Scientist: This site on a DUF4248 domain-containing protein from a Porphyromonadaceae bacterium mixes lysines and arginines with aromatic and aliphatic side chains. Where should an antibody Fv offer opposite charge, and where a nonpolar surface?

Target: MKNDELPFRIRAYAFTELAQLYFIGSTPLMATKALGRWIHSTPGLRNALLAAGWRPYMKILPPKVVECFVDHLGAP

Starting Fv: VH: EVQLVQSGAEVKKPGASVKVSCKASGYTFTSYAISWVRQAPGQRLEWMGYIRPDSGSTKYNEKFTGRVTITRDTSASTAYMELSSLRSEDTAVYYCARAHVSDYDEVLNGFDYWGQGTLVTVSS VL: DIQMTQSPSSLSASVGDRVTITCRASQDIDLDLNWYQQKPGKAPKLLLYYADYLESGVPSRFSGSGSGTDYTLTISSLQPEDFATYFCQQTDDGTDTFGGGTKVEIK

Computed backbone of the complex, before any changes:
Amino acid sequence: MKNDELPFRIRAYAFTELAQLYFIGSTPLMATKALGRWIHSTPGLRNALLAAGWRPYMKILPPKVVECFVDHLGAP
Amino acid sequence: EVQLVQSGAEVKKPGASVKVSCKASGYTFTSYAISWVRQAPGQRLEWMGYIRPDSGSTKYNEKFTGRVTITRDTSASTAYMELSSLRSEDTAVYYCARAHVSDYDEVLNGFDYWGQGTLVTVSS
Amino acid sequence: DIQMTQSPSSLSASVGDRVTITCRASQDIDLDLNWYQQKPGKAPKLLLYYADYLESGVPSRFSGSGSGTDYTLTISSLQPEDFATYFCQQTDDGTDTFGGGTKVEIK
């Protein structure tokens, strides 16, 4: 399957919105939990997120926080 | 500063009801859930239920089905917990606590601010 | 419905000791676990949330670990103000269940 969708853009995202981009086909709840687990198991990402002002259950991710995800996980 | 201030101690007879108030200040009342938790002497904390003040939506611990009612008055930034048909084993300190609300499920964040507690004593 | 089993129920320790407390859930709670400290006559105080994230103002000697069903609170070097009862709480299913508590006492 080829992906012809528009390029991912750095902007503010809801946490669940970003999670669903990384976990295509998951429900919002399942994607949110999966991204949370991924952060927990990835110390470099976790530390960068915390330094950028992210905390668990943060609903809206500012662009700087989204940049941390892309830098460590790649664009979804 | 976030504060949750509860009503004073109550002494009740078995079969009566009690209504405990929890007045919130220092934050936007409708942006956080209020949870009610009790602690009998020497016992663990026991969750009773919560209210989402924006919608008035509630969820209750099944153990208390039919006896607990949680309400709020958004204009007064106050939540209430009423426990009816009181028994001696309902003697406890009752706490209100603030919690974050999940966007997509009922999972609440940790309870970051607590009221001072309200002792309710049920004795004949 | 989710059961939380906390151990030990009590322990004795000296200032400077490393203290470890565990909570075991009856099912996977997916990191939705919080830790509280409670002193006699006082409301609980949140220490850690989402298993191992430190609440603002809580000393870094407190740490959490674990996943799935098994979670641990560690105090790396016990201080005099840390003698208290500690509780875990799960929040995974929209209901809250607290552990039975661990009383940490001076040896």

Colleague: We can only go by computation, since every structure and binding effect here is predicted rather than measured. Numbering is sequential along each chain; binder residues are marked VH or VL, and the rest are the target's. Initially, VL tyrosines gather around Pro56 and Tyr57, while binder aspartates pair with Lys33, Arg37, Arg46 and Lys59. Each candidate is compared with the parent sequence, the best design so far.

Scientist: What does VH D103A/D105E with VL Y49L/Y50S do?

Colleague: Predicted affinity decreases. VH Ala103 loses the salt bridge to Lys59, and VH Glu105 leaves Leu29. VL Leu49 gives up Pro56 and VL Ser50 gives up Gly36, though both still touch Tyr57. Lost charge pairing and thinner packing could each contribute.

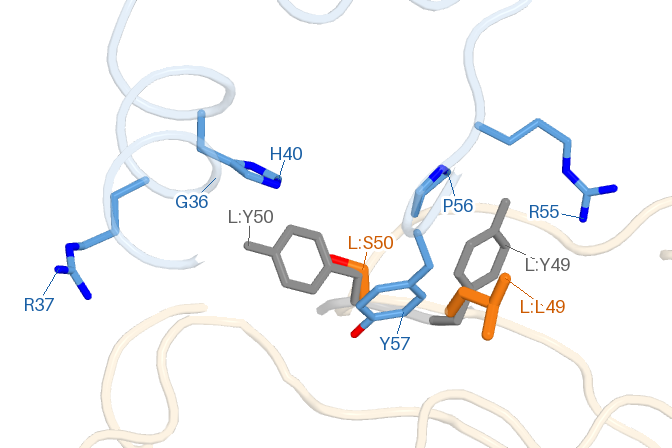
VL Y49L/Y50S near Gly36, Pro56 and Tyr57, with old side chains gray, new ones orange and target residues blue. Throughout, dashed lines are the polar contacts of just the one model drawn; the text counts only contacts that most of the models share.

Scientist: And VH D105E alone?

Colleague: It is predicted to be harmless, with no real gain, so the parent sequence stays. Glutamate rests against Leu29 as aspartate does, suggesting room for an extra methylene.

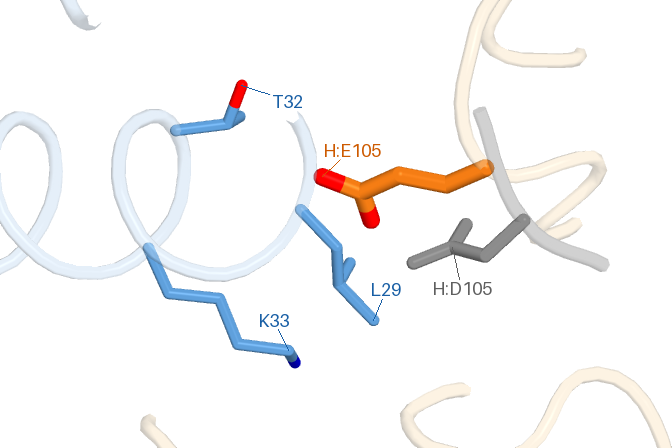
VH D105E beside target Leu29, Thr32 and Lys33.

Scientist: How about VH D103N/D105G with VL Y49W/Y53N?

Colleague: Predicted affinity decreases sharply. The swaps remove the charge facing Lys59 and the VL Tyr53 ring lying against Arg46, Leu50, Trp54 and Pro56. The candidate cannot be placed reliably on the target, so its new contacts are unknown.

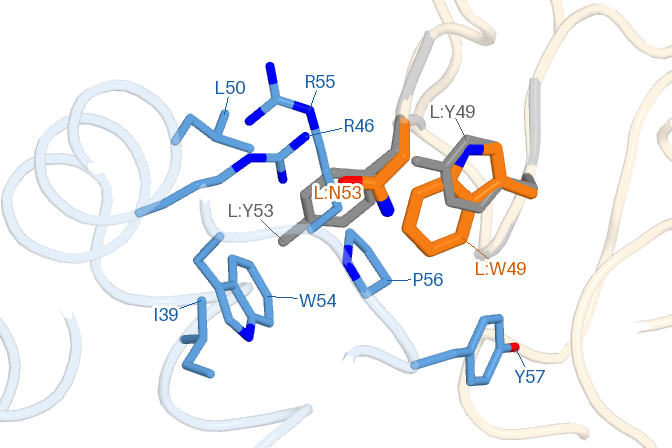
VL Y49W/Y53N overlaid on the parent pose, near target Arg46, Trp54, Pro56 and Tyr57.

Scientist: What follows from VH V101A with VL D30V/D52T/Y53R?

Colleague: That is predicted to be very harmful. In the parent sequence, VL Asp30 pairs with Lys33 and Arg37, and VL Asp52 with Arg46. Removing both acids while adding arginine near Arg46 plausibly creates repulsion, though no dependable pose emerges to confirm it.

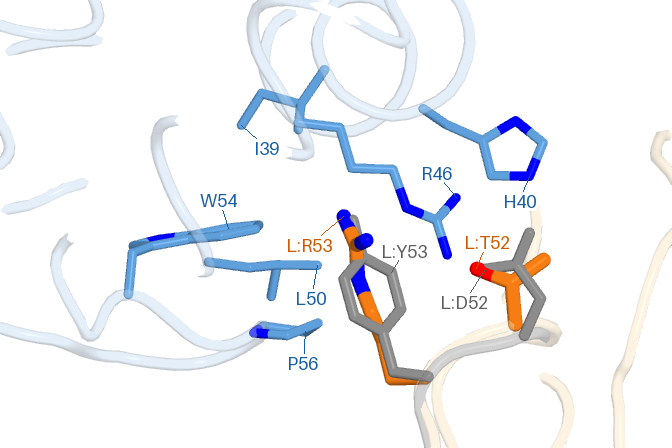
VL D52T/Y53R superimposed on the parent pose, near target His40, Arg46 and Trp54.

Scientist: What about the single swap VH N109G?

Colleague: Predicted affinity increases, and this becomes the parent sequence. VH Asn109 lies against Tyr57, whereas glycine only grazes it, so the contacts do not explain the gain. Glycine may relieve crowding or allow a more comfortable backbone conformation in CDR-H3.

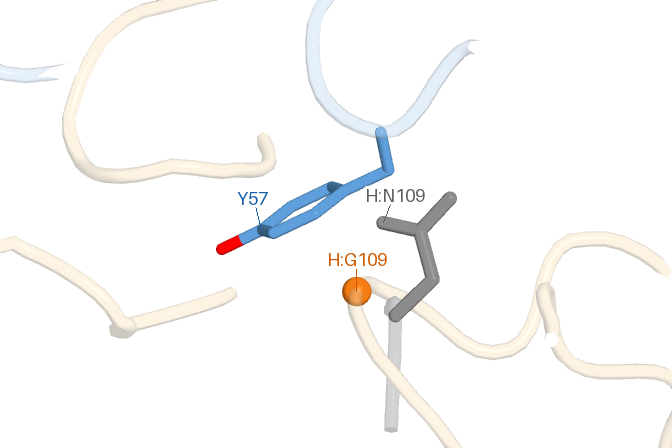
VH N109G beside target Tyr57.

Scientist: From there, how does VH R52Y with VL Y50M/Y53I fare?

Colleague: There is a large decrease in predicted affinity. Taking VH Arg52 away from the like-charged Lys59 looks reasonable, but both VL swaps remove flat rings from Pro56. Aliphatic replacements may fit proline less well, although the new arrangement is too uncertain to read.

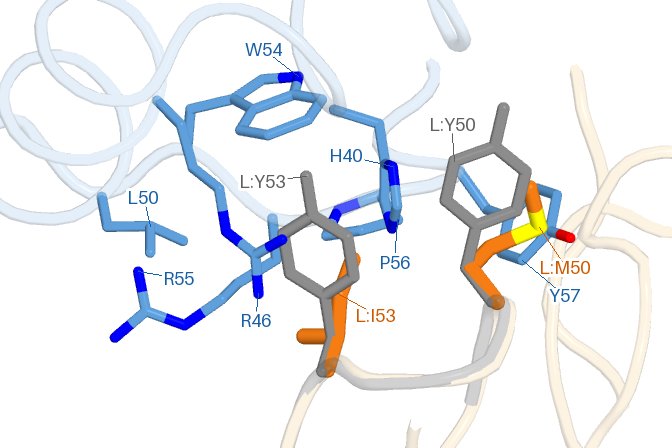
VL Y50M/Y53I placed on the parent pose, around target Trp54, Pro56 and Tyr57.

Scientist: And VH E106Y?

Colleague: Predicted affinity is essentially unchanged, and the swap is not kept. Tyrosine settles against Leu29, which glutamate hardly reaches, but VH Tyr104 loses its own contact there. One ring seems simply to replace another.

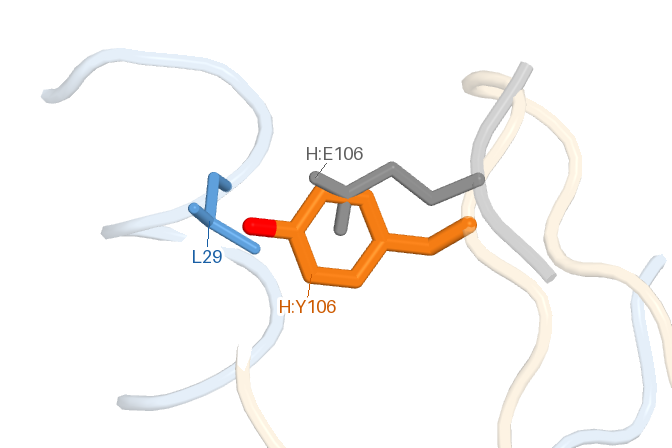
VH E106Y next to target Leu29.

Scientist: What happens with VH G109V and VL D32N/Y53F?

Colleague: Together they are predicted to be strongly harmful. VL Asp32 normally pairs with Lys33 and hydrogen-bonds to Tyr57. The swaps neutralize it, strip the hydroxyl from VL Tyr53 and put a branched residue where glycine is favored over asparagine. With no trustworthy pose, the cause remains open.

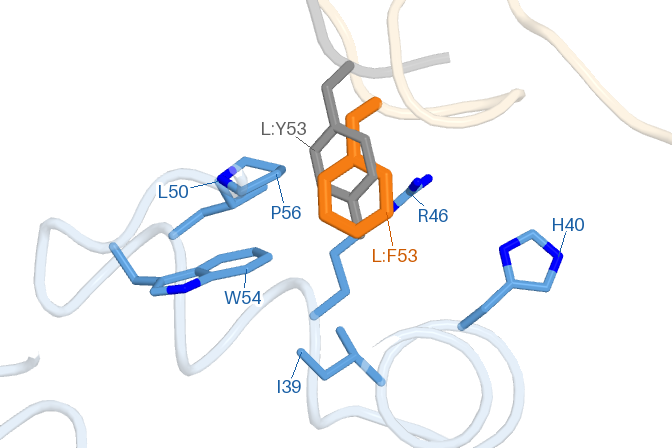
VL Y53F among target His40, Arg46, Leu50, Trp54 and Pro56.

Scientist: Suppose VL Y53F comes with VH R52K/S55G/G109N.

Colleague: Predicted affinity decreases. VL Phe53 keeps the tyrosine's packing partners, and none of the new VH residues holds a lasting contact. Elsewhere, VL Tyr50 loses Tyr57 while VH Tyr104 gains a hydrogen bond to Thr32. Undoing the glycine at VH 109 is a plausible cause, given its effect alone.

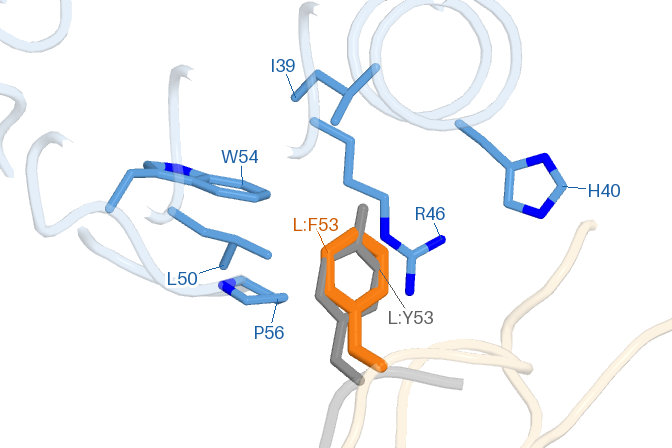
VL Y53F with target Arg46, Leu50, Trp54 and Pro56.

Scientist: What of VH S102R/D103S with VL Y50W?

Colleague: Predicted affinity decreases greatly. VH Arg102 reaches Pro56, and VH Ser103 hydrogen-bonds to the backbone of Pro56 and Met58, but the aspartate's bond to Thr16 disappears. VL Trp50 loses Gly36, and VL Asp32 loses its salt bridge to Lys33. The new contacts may reflect a displaced loop more than an improved fit.

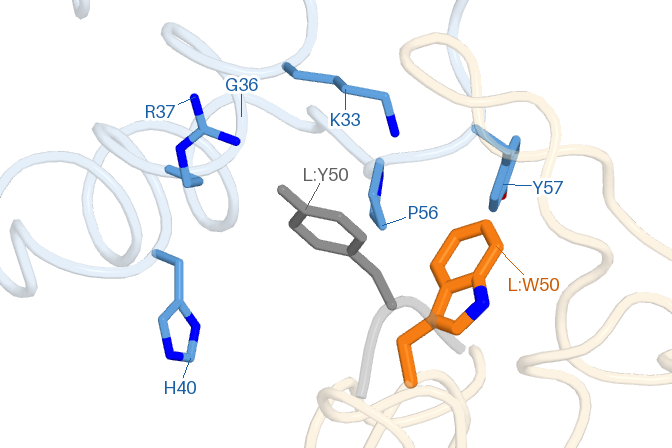
VL Y50W near target Lys33, Gly36, Pro56 and Tyr57.

Scientist: How does VH Y104N/G109N with VL Y50K/Y53D compare?

Colleague: It is predicted to be severely harmful. VH Tyr104 covers Thr16, Pro28, Leu29 and Thr32 in the parent sequence, and both VL tyrosines meet Pro56. Polar replacements probably sacrifice packing in both areas, and the VH 109 glycine goes too. No convincing bound arrangement is found.

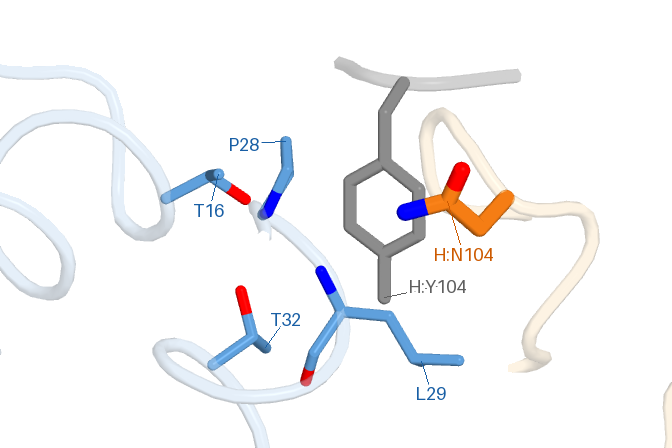
VH Y104N overlaid on the parent pose, beside target Thr16, Pro28, Leu29 and Thr32.

Scientist: And VH Y104R/E106Y/G110P with VL D30Y?

Colleague: This set is predicted to be helpful and is carried forward. VL Tyr30 trades the aspartate's salt bridges for packing against Met30, Lys33 and Arg37, while VH Pro110 gains contact with Tyr57. VH Arg104 retains only Thr32, VH Tyr106 has no stable partner, and VL Asp32 stops pairing with Lys33. Lysine and arginine have long hydrocarbon stems, so new packing may outweigh the lost charge pairs, but no single swap can take the credit.

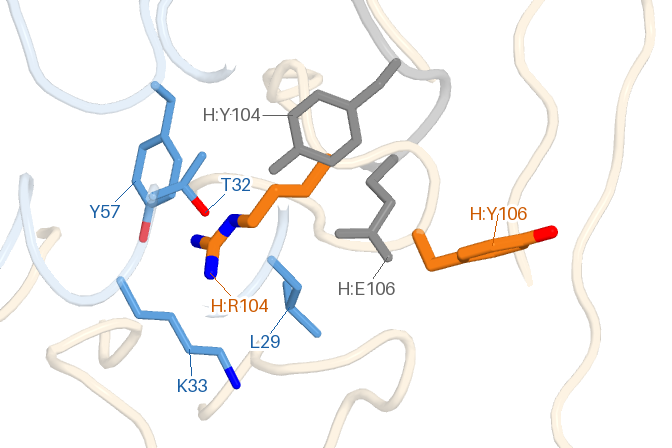
VH Y104R/E106Y near target Leu29, Thr32 and Lys33, with the old binder laid onto the new pose.

Scientist: What does VH S102W/D103Y with VL Y53G give?

Colleague: A steep decrease in predicted affinity. In the parent sequence, VH Asp103 hydrogen-bonds to Thr16 and the backbone of Phe15 and Thr16, a role that bulky tyrosine probably fills poorly. Glycine removes the VL Tyr53 ring and its hydrogen bond to Arg46. Where this candidate would sit is unclear.

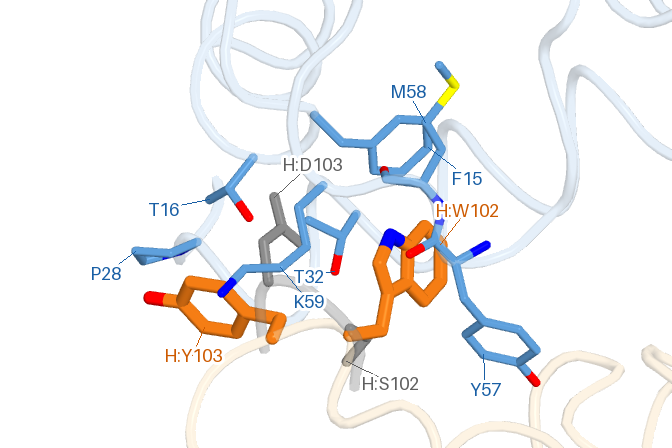
VH S102W/D103Y superimposed on the parent pose, near target Phe15, Thr16, Tyr57 and Lys59.

Scientist: How about VH S55G with VL D32L/T91S?

Colleague: Predicted affinity increases, giving a new parent sequence. VL Leu32 exchanges a hydrogen bond to Tyr57 for packing on Lys33, again suggesting that this lysine accepts nonpolar company. VH Gly55 and VL Ser91 make no persistent contact. Elsewhere, VH Ser31 gains a backbone hydrogen bond to Lys59 and VH Arg104 reaches Thr16, so the benefit could be partly indirect.

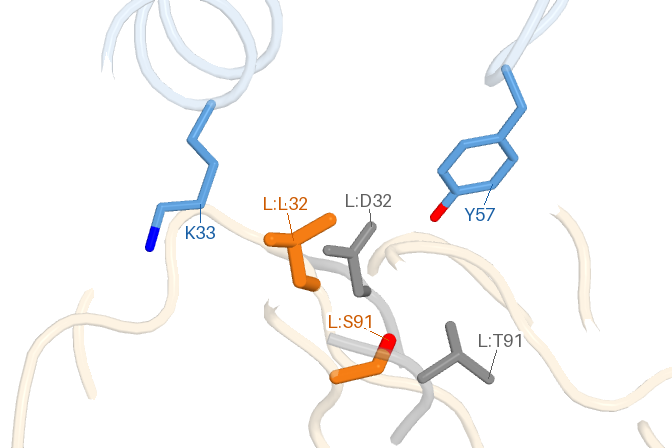
VL D32L/T91S beside target Lys33 and Tyr57.

Scientist: And VH Y106F/L108G with VL D92L?

Colleague: That combination is predicted to be highly harmful. By now VH Tyr106 lies against Pro28 and Leu29 and hydrogen-bonds to the Leu29 backbone, while VH Leu108 covers Leu29 and Lys33. VL Asp92 only brushes Lys33. Losing the hydroxyl and the VH leucine may undo that patch, but there is no reliable pose to check.

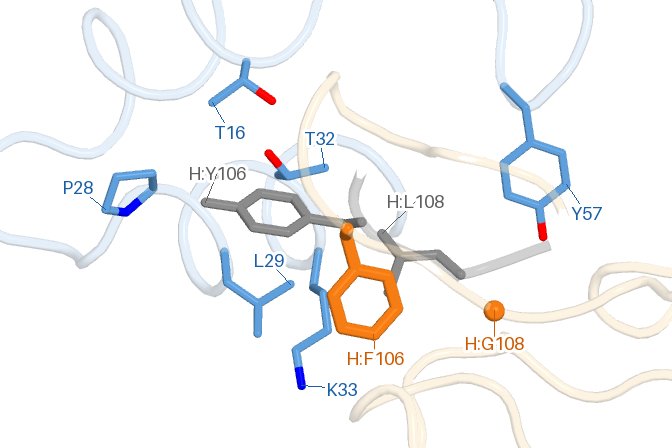
VH Y106F/L108G placed on the parent pose, near target Pro28, Leu29 and Lys33.

Scientist: Which design comes out best overall?

Colleague: The one carrying VH S55G/Y104R/E106Y/N109G/G110P and VL D30Y/D32L/T91S. Its predicted affinity is far above the starting design's, and its interface is modelled with confidence.

Final Fv: VH: EVQLVQSGAEVKKPGASVKVSCKASGYTFTSYAISWVRQAPGQRLEWMGYIRPDGGSTKYNEKFTGRVTITRDTSASTAYMELSSLRSEDTAVYYCARAHVSDRDYVLGPFDYWGQGTLVTVSS VL: DIQMTQSPSSLSASVGDRVTITCRASQDIYLLLNWYQQKPGKAPKLLLYYADYLESGVPSRFSGSGSGTDYTLTISSLQPEDFATYFCQQSDDGTDTFGGGTKVEIK

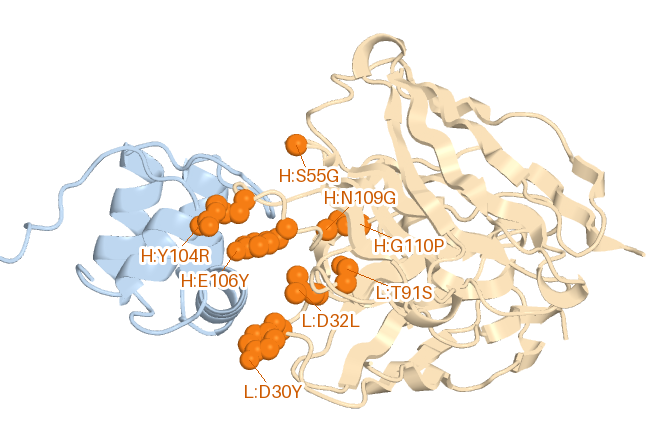
The whole final complex, with the target pale blue, the binder pale orange and side chains that differ from the start as orange spheres.

Scientist: So what does this target want from a binder?

Colleague: The predictions favor tyrosines at VL 49, 50 and 53 around Pro56, with VL Tyr53 also hydrogen-bonding to His40 and Arg46. They favor short acids with specific partners: VH Asp103 at Thr16 and VL Asp52 at Arg46. Along the helix bearing Lys33 and Arg37, they lean toward packing from VL Tyr30, VL Leu31, VL Leu32 and VH Leu108, with VL Asp28 supplying a salt bridge and VH Tyr106 covering Pro28 and Leu29. Near Tyr57, they favor glycine at VH 109, the only swap predicted to be helpful in isolation, and accommodate proline at VH 110.

They argue against replacing those three tyrosines around Pro56 or VH Asp103. Every candidate that does so loses predicted affinity, although each also carries other swaps. Nor do they call for an acid opposite every basic residue, since the best design gives up the aspartates at VL 30 and 32 for side chains that lie against their former partners.